Student: The target is a bacterial S23 ribosomal protein: MVLVKNWTDLNAWQKAHQLVIHIYKITKTYPKDELYALISQMRRASVSVAANITEGFHRETKKDRLHFYTMALTSLEEVKYYLILSKDLEYLDIKKAREIYSLTNEVGKLLRRWIQSQK

The starting antibody Fv is: VH: QVQLVQSGAEVKKPGASVKVSCKASGYTFTFYESHWVRQAPGQGLEWMGYIDPGGGSTKYAQNFQDRVTMTRDTSISTAYMELSRLRSDDTAVYYCARLLDNYTPATFFAYWGQGTTVTVSS VL: DIVMSQSPSSLSASVGDRVTITCKSSQSILNSLNKINYLAWYQQKPGKSPKLLIYWASILQSGVPDRFSGSGSGTDFTLTISSLQPEDFATYYCQQSYSGVTFGQGTKLEIK

A model of the two together, with the target as the first chain:
């Protein structure tokens, strides 16, 4: 059993951080009238994924940690929706949307594996 | 106890295919990637790729991209590696391997199958 | 592809000797965000599967004797056996997983 000393040692967090960077990059190309609408919401939701993993890591009880990890999973589902919407609004081509959606699935998989290891 | 038990030795002719099985026990099969590594006689270790048994997604090393297929059967906790269009330089011991953990970064193989010798000769 | 180069290719030593084996990567395998080197060391005896000795360059795998140690960072890594035992005669491999997975060519440790 590998001991984890810091949340930066979690592959789930590292992959979530990569997702945030991708969301910031792709939303730079969206119409400027979305700046305080879809762009803002996508960036907020993606940051919440990584931030909630970080917050959960520092909580003292298993119940508190699971609560924050569940919020990270919820924010991840929100990001998945925004990717679908971005594709349907033609802000994001289908190939790129699939690539980032696959990244969201990877984040969820890794986070659930971490949660299981803590039981 | 984590165990990986592989199928027996195979002798094949050039141009044929081989399918090696790896039966897992002692852990939740769908939580860990199944990796494949081969070793030609007198040579080092060469990573071939993995399958993620949860969804069945795969990643293959570029050398093998055209010829390898990795599959799994979650009902019997078994991973498979099939290599097609065999050549004499595919003669090797083929190992399945499992990661040390599934929550930290980096791919390190803590558990290995016993190896399956595949000999390709005309 | 990141090339892993080991030195020496083979080595003769006696029981009780201190042994060092080096491994160099063609590019850094240190993740600057978490300060982890994505390097492992394996031991392999003839006819047997590899055995993980060390991960993250310096962390001993469970059940591995403390005469084994790993050090180094970035591109240069060392495996040390502080007092060689009869069961340590084997081939040793380093392995990176920073980008893809590649192994060193191996170092064969033989009895003198």
């Amino acid at each position: 059993m590998v001991l984890v000393k810091n949340w930066t040692d979690l592959n789930a967090w590292q992959k979530a951080h990569q997702l945030v960077i991708h969301i910031y990059k792709i939303t730079k190309t969206y119409p400027k009238d979305e700046l305080y609408a879809l762009i803002s919401q996508m960036r907020r939701a993606s940051v919440s994924v990584a931030a909630n993993i970080t917050e959960g890591f520092h909580r003292e009880t298993k119940k508190d940690r699971l609560h924050f990890y569940t919020m990270a999973l919820t924010s991840l589902e929100e990001v998945k929706y925004y990717l679908i919407l971005s594709k349907d609004l033609e802000y994001l081509d289908i190939k790129k949307a699939r690539e980032i959606y696959s990244l969201t699935n990877e984040v969820g998989k890794l986070l659930r594996r971490w949660i299981q290891s803590q039981k | 106890q984590v165990q990986l038990v592989q199928s027996g030795a195979e002798v094949k002719k050039p141009g044929a295919s081989v399918k090696v099985s790896c039966k897992a026990s002692g852990y939740t099969f769908t939580f860990y990637e199944s990796h494949w590594v081969r070793q030609a006689p007198g040579q080092g270790l060469e990573w071939m790729g993995y399958i993620d048994p949860g969804g069945g997604s795969t990643k293959y090393a570029q050398n093998f991209q055209d010829r390898v297929t990795m599959t799994r059967d979650t009902s019997i906790s078994t991973a498979y590696m099939e290599l097609s269009r065999l050549r004499s330089d595919d003669t090797a011991v083929y190992y399945c391997a499992r990661l040390l953990d599934n929550y930290t970064p980096a791919t390190f193989f803590a558990y290995w199958g016993q190896g399956t010798t595949v000999t390709v000769s005309s | 592809d990141i090339v892993m180069s080991q030195s020496p290719s083979s080595l003769s030593a006696s029981v009780g000797d201190r042994v060092t084996i080096t491994c160099k990567s063609s590019q850094s395998i240190l993740n600057s965000l978490n300060k982890i080197n994505y390097l492992a060391w394996y031991q392999q005896k003839p006819g047997k599967s590899p055995k993980l000795l060390i991960y993250w360059a310096s962390i001993l795998q469970s059940g591995v004797p403390d005469r084994f140690s790993g050090s180094g960072s970035g591109t240069d890594f060392t495996l040390t056996i502080s007092s060689l035992q009869p069961e340590d005669f084997a081939t040793y491999y380093c392995q990176q997983s920073y980008s893809g997975v590649t192994f060193g060519q191996g170092t064969k440790l033989e009895i003198k």

Tutor: All structures and changes in binding here are predictions, not measurements.

Student: Numbering each chain sequentially, what does heavy p.Asp52Gln with light p.Asn34Arg do?

Tutor: The predicted effect is strongly negative. In the starting design, heavy Asp52 forms salt bridges with target Lys109 and Arg113, and light Asn34 rests against target Thr8. Neutral glutamine cannot keep those bridges, but the variant has no reliable pose, and either mutation could be responsible.

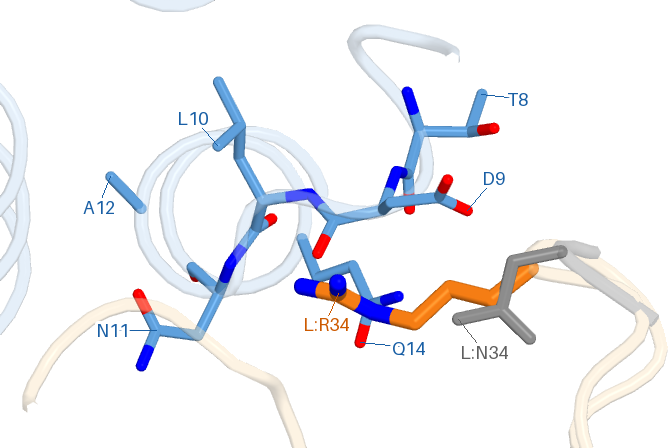
Light p.Asn34Arg is overlaid on the earlier pose near target Thr8 and Asp9, with the old side chain gray, the new orange and the target blue. Each close-up shows one of several predicted models, with close polar atoms joined by dashes; only those that persist from model to model count as bonds in the text.

Student: What about heavy p.Asp101Asn?

Tutor: It has a negative predicted effect. The aspartate lies against target Val2, and asparagine keeps its shape without the charge. The new placement is uncertain, and the old contact doesn't explain the loss.

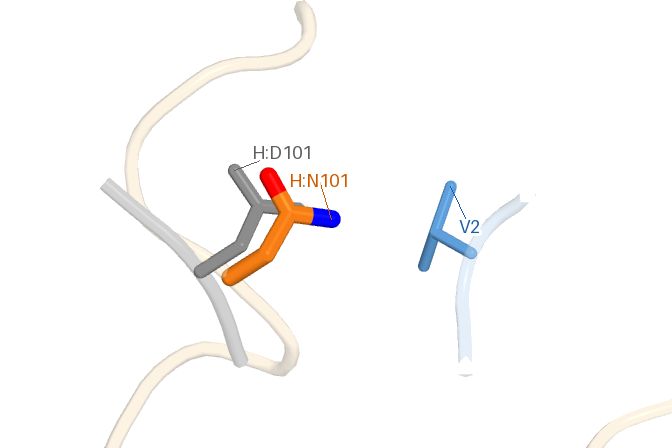
Heavy p.Asp101Asn is shown beside target Val2.

Student: And heavy p.Glu33Asp with heavy p.Asn102Asp?

Tutor: That pair is predicted to be negative. Heavy Glu33 has no stable target contact, while heavy Asn102 leans on target Arg113. An acid beside arginine sounds attractive, but there is no dependable pose to show them pairing.

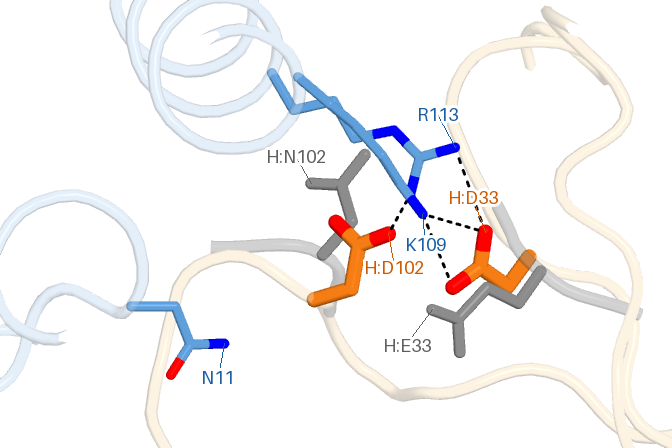
Heavy p.Asn102Asp and p.Glu33Asp appear with target Asn11, Lys109 and Arg113.

Student: How does heavy p.Asp101Ser fare?

Tutor: The prediction is strongly negative. Serine is uncharged and shorter than the aspartate that meets target Val2. Lost reach might explain why it fares worse than asparagine, though its position is unresolved.

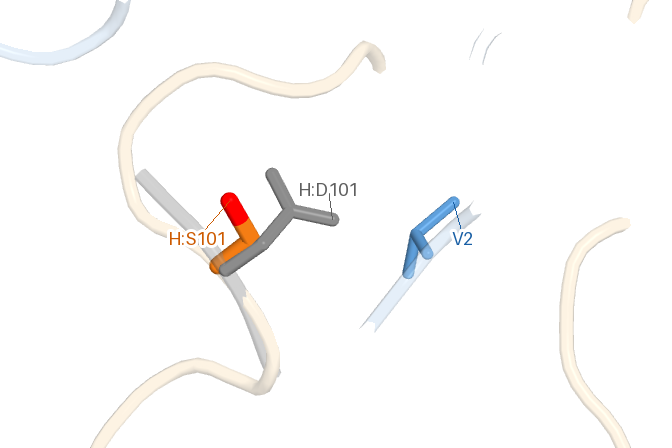
Heavy p.Asp101Ser is overlaid on the earlier pose by target Val2.

Student: What comes of heavy p.Glu33Tyr plus heavy p.Tyr103Met?

Tutor: A large negative effect is predicted. Heavy Tyr103 nestles among target Met1, Val2, Val4, Trp114 and Ser117, and hydrogen-bonds to the Val2 backbone. Methionine lacks its ring and hydroxyl, but added bulk at heavy position 33 could also matter. The complex is too uncertain to tell.

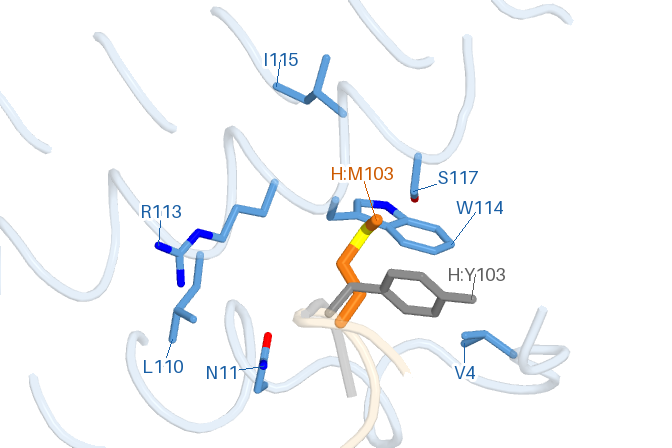
Heavy p.Tyr103Met is overlaid on the earlier pose among target Val4, Trp114 and Ser117.

Student: And heavy p.Thr104Asn?

Tutor: Its predicted effect is strongly negative. The threonine hydrogen-bonds to target Asn11 through its own backbone, which asparagine could also do. Perhaps the branched side chain helps shape CDR-H3, but no trustworthy pose confirms that.

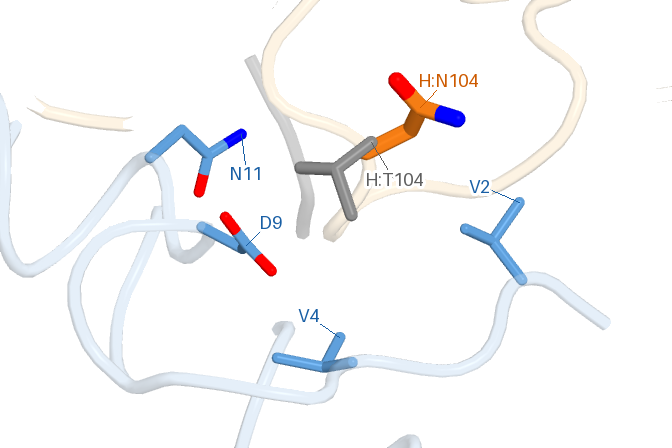
Heavy p.Thr104Asn is overlaid on the earlier pose near target Asn11.

Student: What does light p.Ile36Arg do?

Tutor: The predicted effect is strongly positive. Isoleucine only grazes target Asp9, whereas arginine forms a salt bridge with it and hydrogen-bonds to the backbone of target Leu3. Light Asn34 also gains contact with that aspartate. A long, positively charged side chain seems to suit this polar patch. This becomes the best design so far, on which the next mutations build.

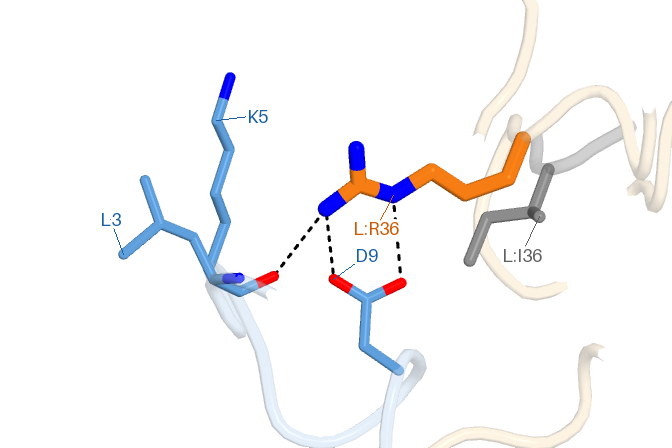
Light p.Ile36Arg is shown with target Leu3, Lys5 and Asp9.

Student: How about heavy p.Asn102Asp with heavy p.Pro105Arg?

Tutor: Together they are strongly negative in the prediction. Beforehand, heavy Asn102 touches target Arg113, and heavy Pro105 fits against target Asn11 and Gln14. Replacing proline may loosen the loop, but the variant cannot be placed reliably, and neither mutation is isolated.

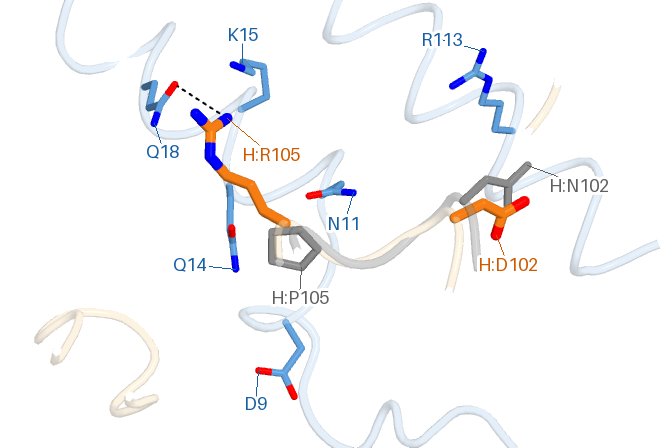
Heavy p.Pro105Arg and p.Asn102Asp appear with target Asn11, Gln14 and Arg113.

Student: And heavy p.Phe31Met with heavy p.Asp101Asn?

Tutor: The predicted effect is positive, and both are carried forward. Heavy Met31 keeps phenylalanine's backbone hydrogen bond to target Arg113 and its contact with target Gln116, while adding packing against that arginine. Heavy position 101 shifts from target Val2 to Leu3. Light Leu33 reaches target His17 and light Arg36 bonds to the target Val2 backbone, while heavy Tyr103 loses its bond there and heavy Leu100 leaves that valine. Heavy p.Asp101Asn alone is negative in the starting design, but the background differs here, so neither mutation can take sole credit.

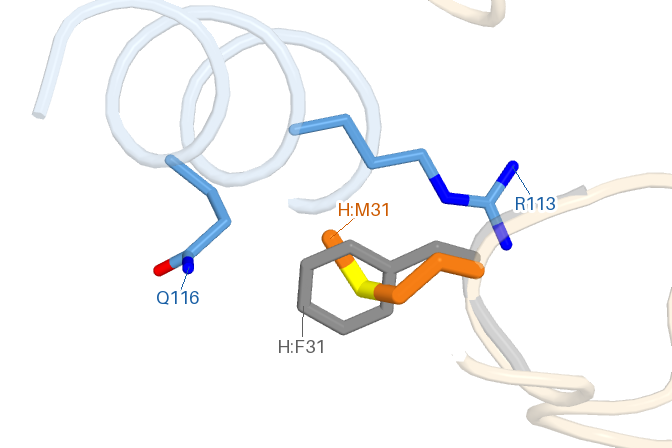
Heavy p.Phe31Met is shown beside target Arg113 and Gln116.

Student: What happens with heavy p.Gly55Asp?

Tutor: It brings a positive predicted effect and joins the best design so far. Glycine makes no lasting contact, but aspartate forms a salt bridge with target Lys109, which apparently outweighs repulsion from nearby target Glu106. Elsewhere, light Ile59 comes to rest on target Val2.

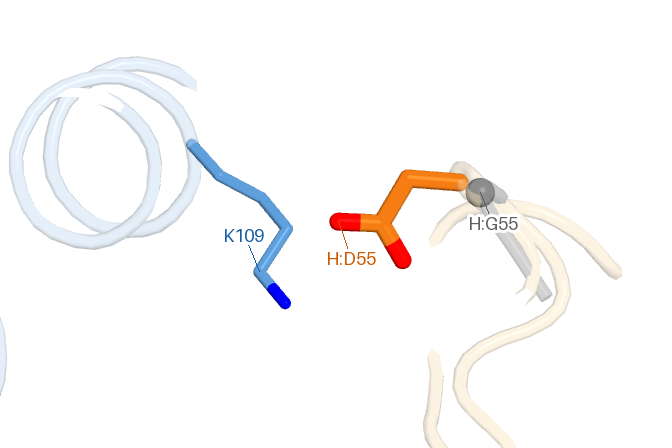
Heavy p.Gly55Asp appears beside target Lys109.

Student: And light p.Asn34Phe?

Tutor: The prediction is strongly negative. Asparagine touches target Thr8 and Asp9 and by now hydrogen-bonds to the latter. Phenylalanine keeps target Thr8 but trades Asp9 for Trp13 and Gln14. Light Leu33 loses target Trp13 and His17, and light Arg36 loses its backbone bond to target Val2, so the ring may unsettle its neighbours.

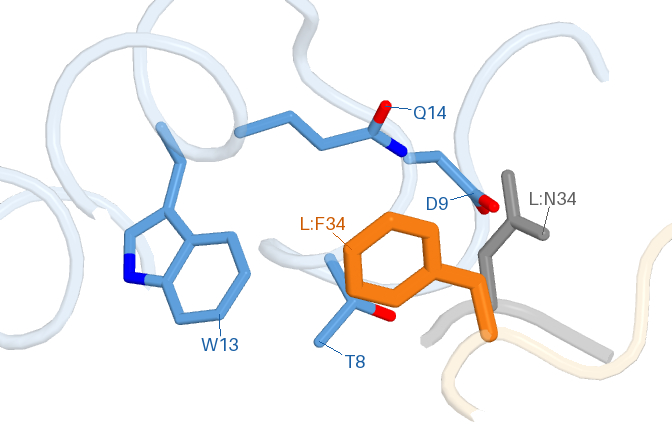
Light p.Asn34Phe is shown with target Thr8, Asp9, Trp13 and Gln14.

Student: What about light p.Asn34Tyr?

Tutor: That too has a large negative predicted effect. Tyrosine makes the same contacts as phenylalanine, and light Leu33 again loses its packing. The hydroxyl does not replace asparagine's bond to target Asp9.

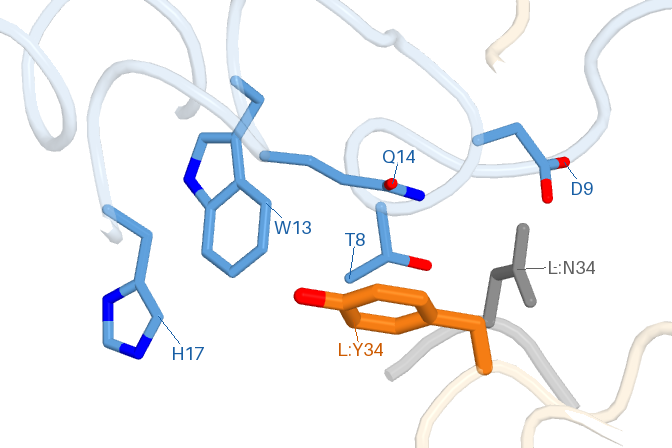
Light p.Asn34Tyr appears among target Thr8, Asp9, Trp13, Gln14 and His17.

Student: How does light p.Arg36Tyr fare?

Tutor: It is predicted to be strongly negative. Tyrosine still touches target Asp9, but gives up the salt bridge and the bond to the target Val2 backbone. Light Asn34 also loses its hydrogen bond. Heavy CDR-H3 regains contacts with target Val2, and the like charge near target Lys5 goes, yet neither seems to compensate.

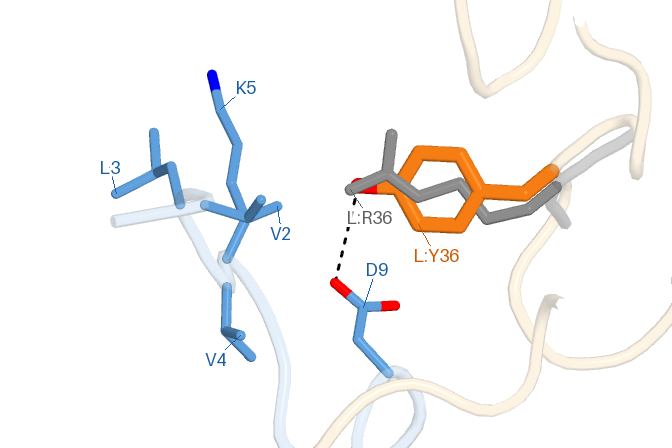
Light p.Arg36Tyr is shown with target Val2, Lys5 and Asp9.

Student: And light p.Asn34Leu?

Tutor: Here the predicted effect is strongly negative. Leucine retains only target Thr8, and light Leu33 loses target His17. Since leucine is close to asparagine in size, ring bulk alone cannot explain this position. The lost bond to target Asp9, shared with both aromatic variants, is a plausible cause.

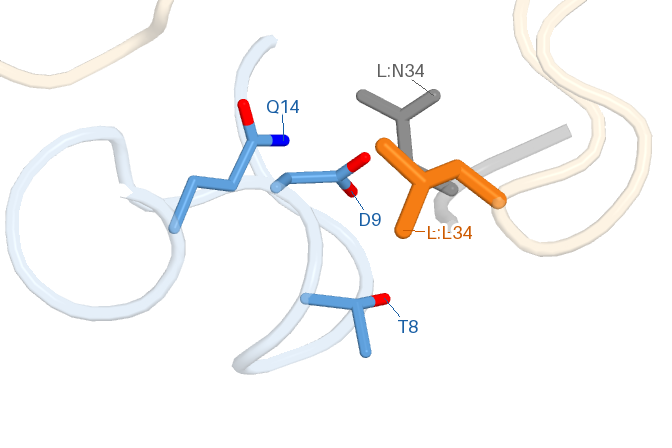
Light p.Asn34Leu appears near target Thr8, Asp9 and Gln14.

Student: What does heavy p.Asp52Glu with heavy p.Tyr103Ile do?

Tutor: A strongly negative effect is predicted. Glutamate preserves the salt bridges, while isoleucine keeps target Val4, Trp114 and the backbone bond with Asn11 but misses Ser117. Heavy Thr30, heavy Thr104 and light Asn34 lose hydrogen bonds, although light Asn31 gains one to target Gln14. That suggests a wider shift in fit, which either mutation might cause.

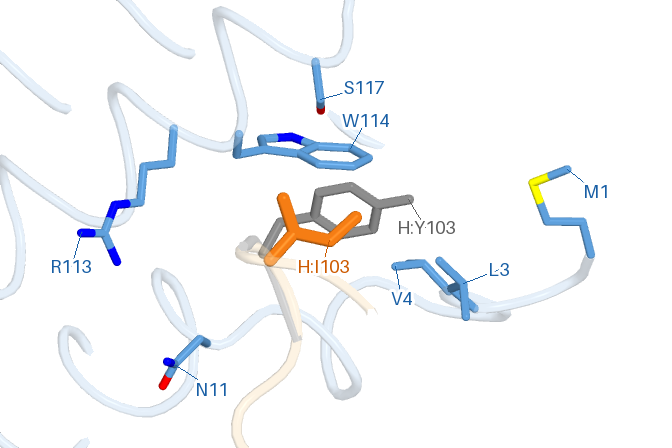
Heavy p.Tyr103Ile is shown among target Val4, Asn11, Trp114 and Ser117.

Student: And light p.Asn31Arg with light p.Arg36Tyr?

Tutor: The pair's predicted effect is strongly negative. Light Asn31 only brushes target Gln14, and arginine there finds no steady partner. Light Tyr36 now hydrogen-bonds to target Asp9, but the salt bridge and the bond from light Asn34 are gone. The tyrosine mutation is strongly negative alone, so it may account for this.

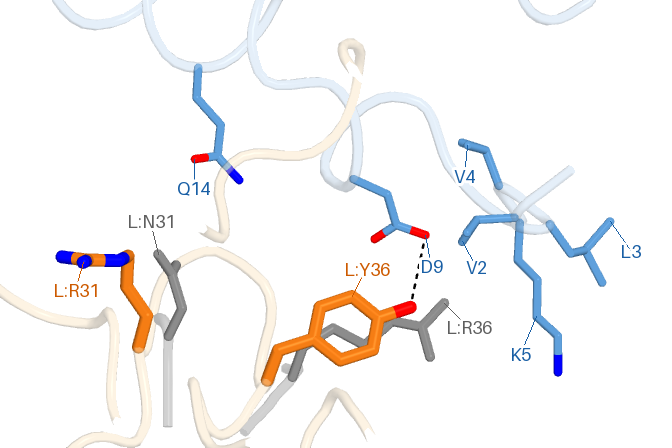
Light p.Arg36Tyr and p.Asn31Arg appear with target Lys5, Asp9 and Gln14.

Student: What about light p.Ile59Tyr?

Tutor: The predicted effect is about neutral, so the best design so far keeps isoleucine. That residue lies against target Val2, while tyrosine merely skims target Val2 and Lys5, suggesting this contact matters little.

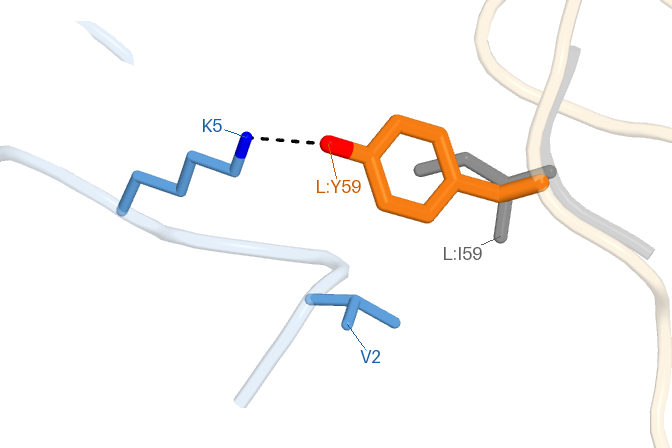
Light p.Ile59Tyr is shown near target Val2 and Lys5.

Student: Which design is best overall?

Tutor: The one combining light p.Ile36Arg with heavy p.Phe31Met, p.Gly55Asp and p.Asp101Asn. Relative to the start, the predicted effect is strongly positive, and the interface is modelled with confidence.

Its sequence is: VH: QVQLVQSGAEVKKPGASVKVSCKASGYTFTMYESHWVRQAPGQGLEWMGYIDPGDGSTKYAQNFQDRVTMTRDTSISTAYMELSRLRSDDTAVYYCARLLNNYTPATFFAYWGQGTTVTVSS VL: DIVMSQSPSSLSASVGDRVTITCKSSQSILNSLNKRNYLAWYQQKPGKSPKLLIYWASILQSGVPDRFSGSGSGTDFTLTISSLQPEDFATYYCQQSYSGVTFGQGTKLEIK

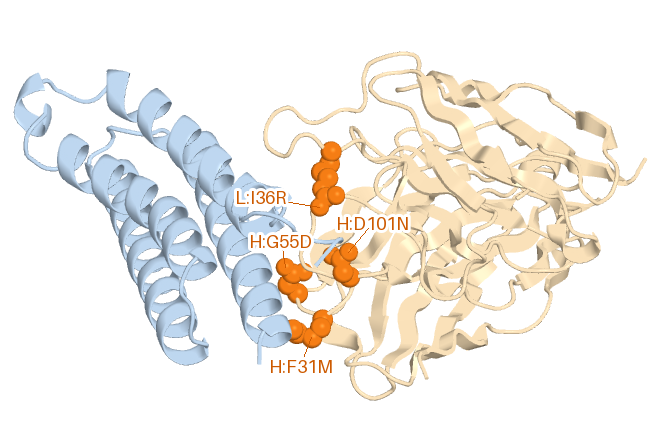
The whole complex shows the target in pale blue and the binder in pale orange, with side chains that differ from the start as orange spheres.

Student: So what does this target want from a binder?

Tutor: The predictions favor complementary charges around a closely fitted CDR-H3. Target Asp9 is best met by arginine at light position 36 and a small hydrogen-bonding asparagine at light 34. Target Lys109 suits acids at heavy 52 and 55, with heavy Asp52 also pairing with target Arg113. In CDR-H3, they favor keeping aromatic heavy Tyr103 against target Val4, Trp114 and Ser117, with heavy Thr104 and Pro105 beside target Asn11. Flexible heavy Met31 and neutral heavy Asn101 are favored as a pair, and the evidence for heavy 52, 103 and 105 likewise comes only from paired mutations.

They disfavor hydrophobic or aromatic residues at light 34, losing the positive charge at light 36, serine at heavy 101 and asparagine at heavy 104. Extra packing is not expected to repay the loss of the polar bonds to target Asp9.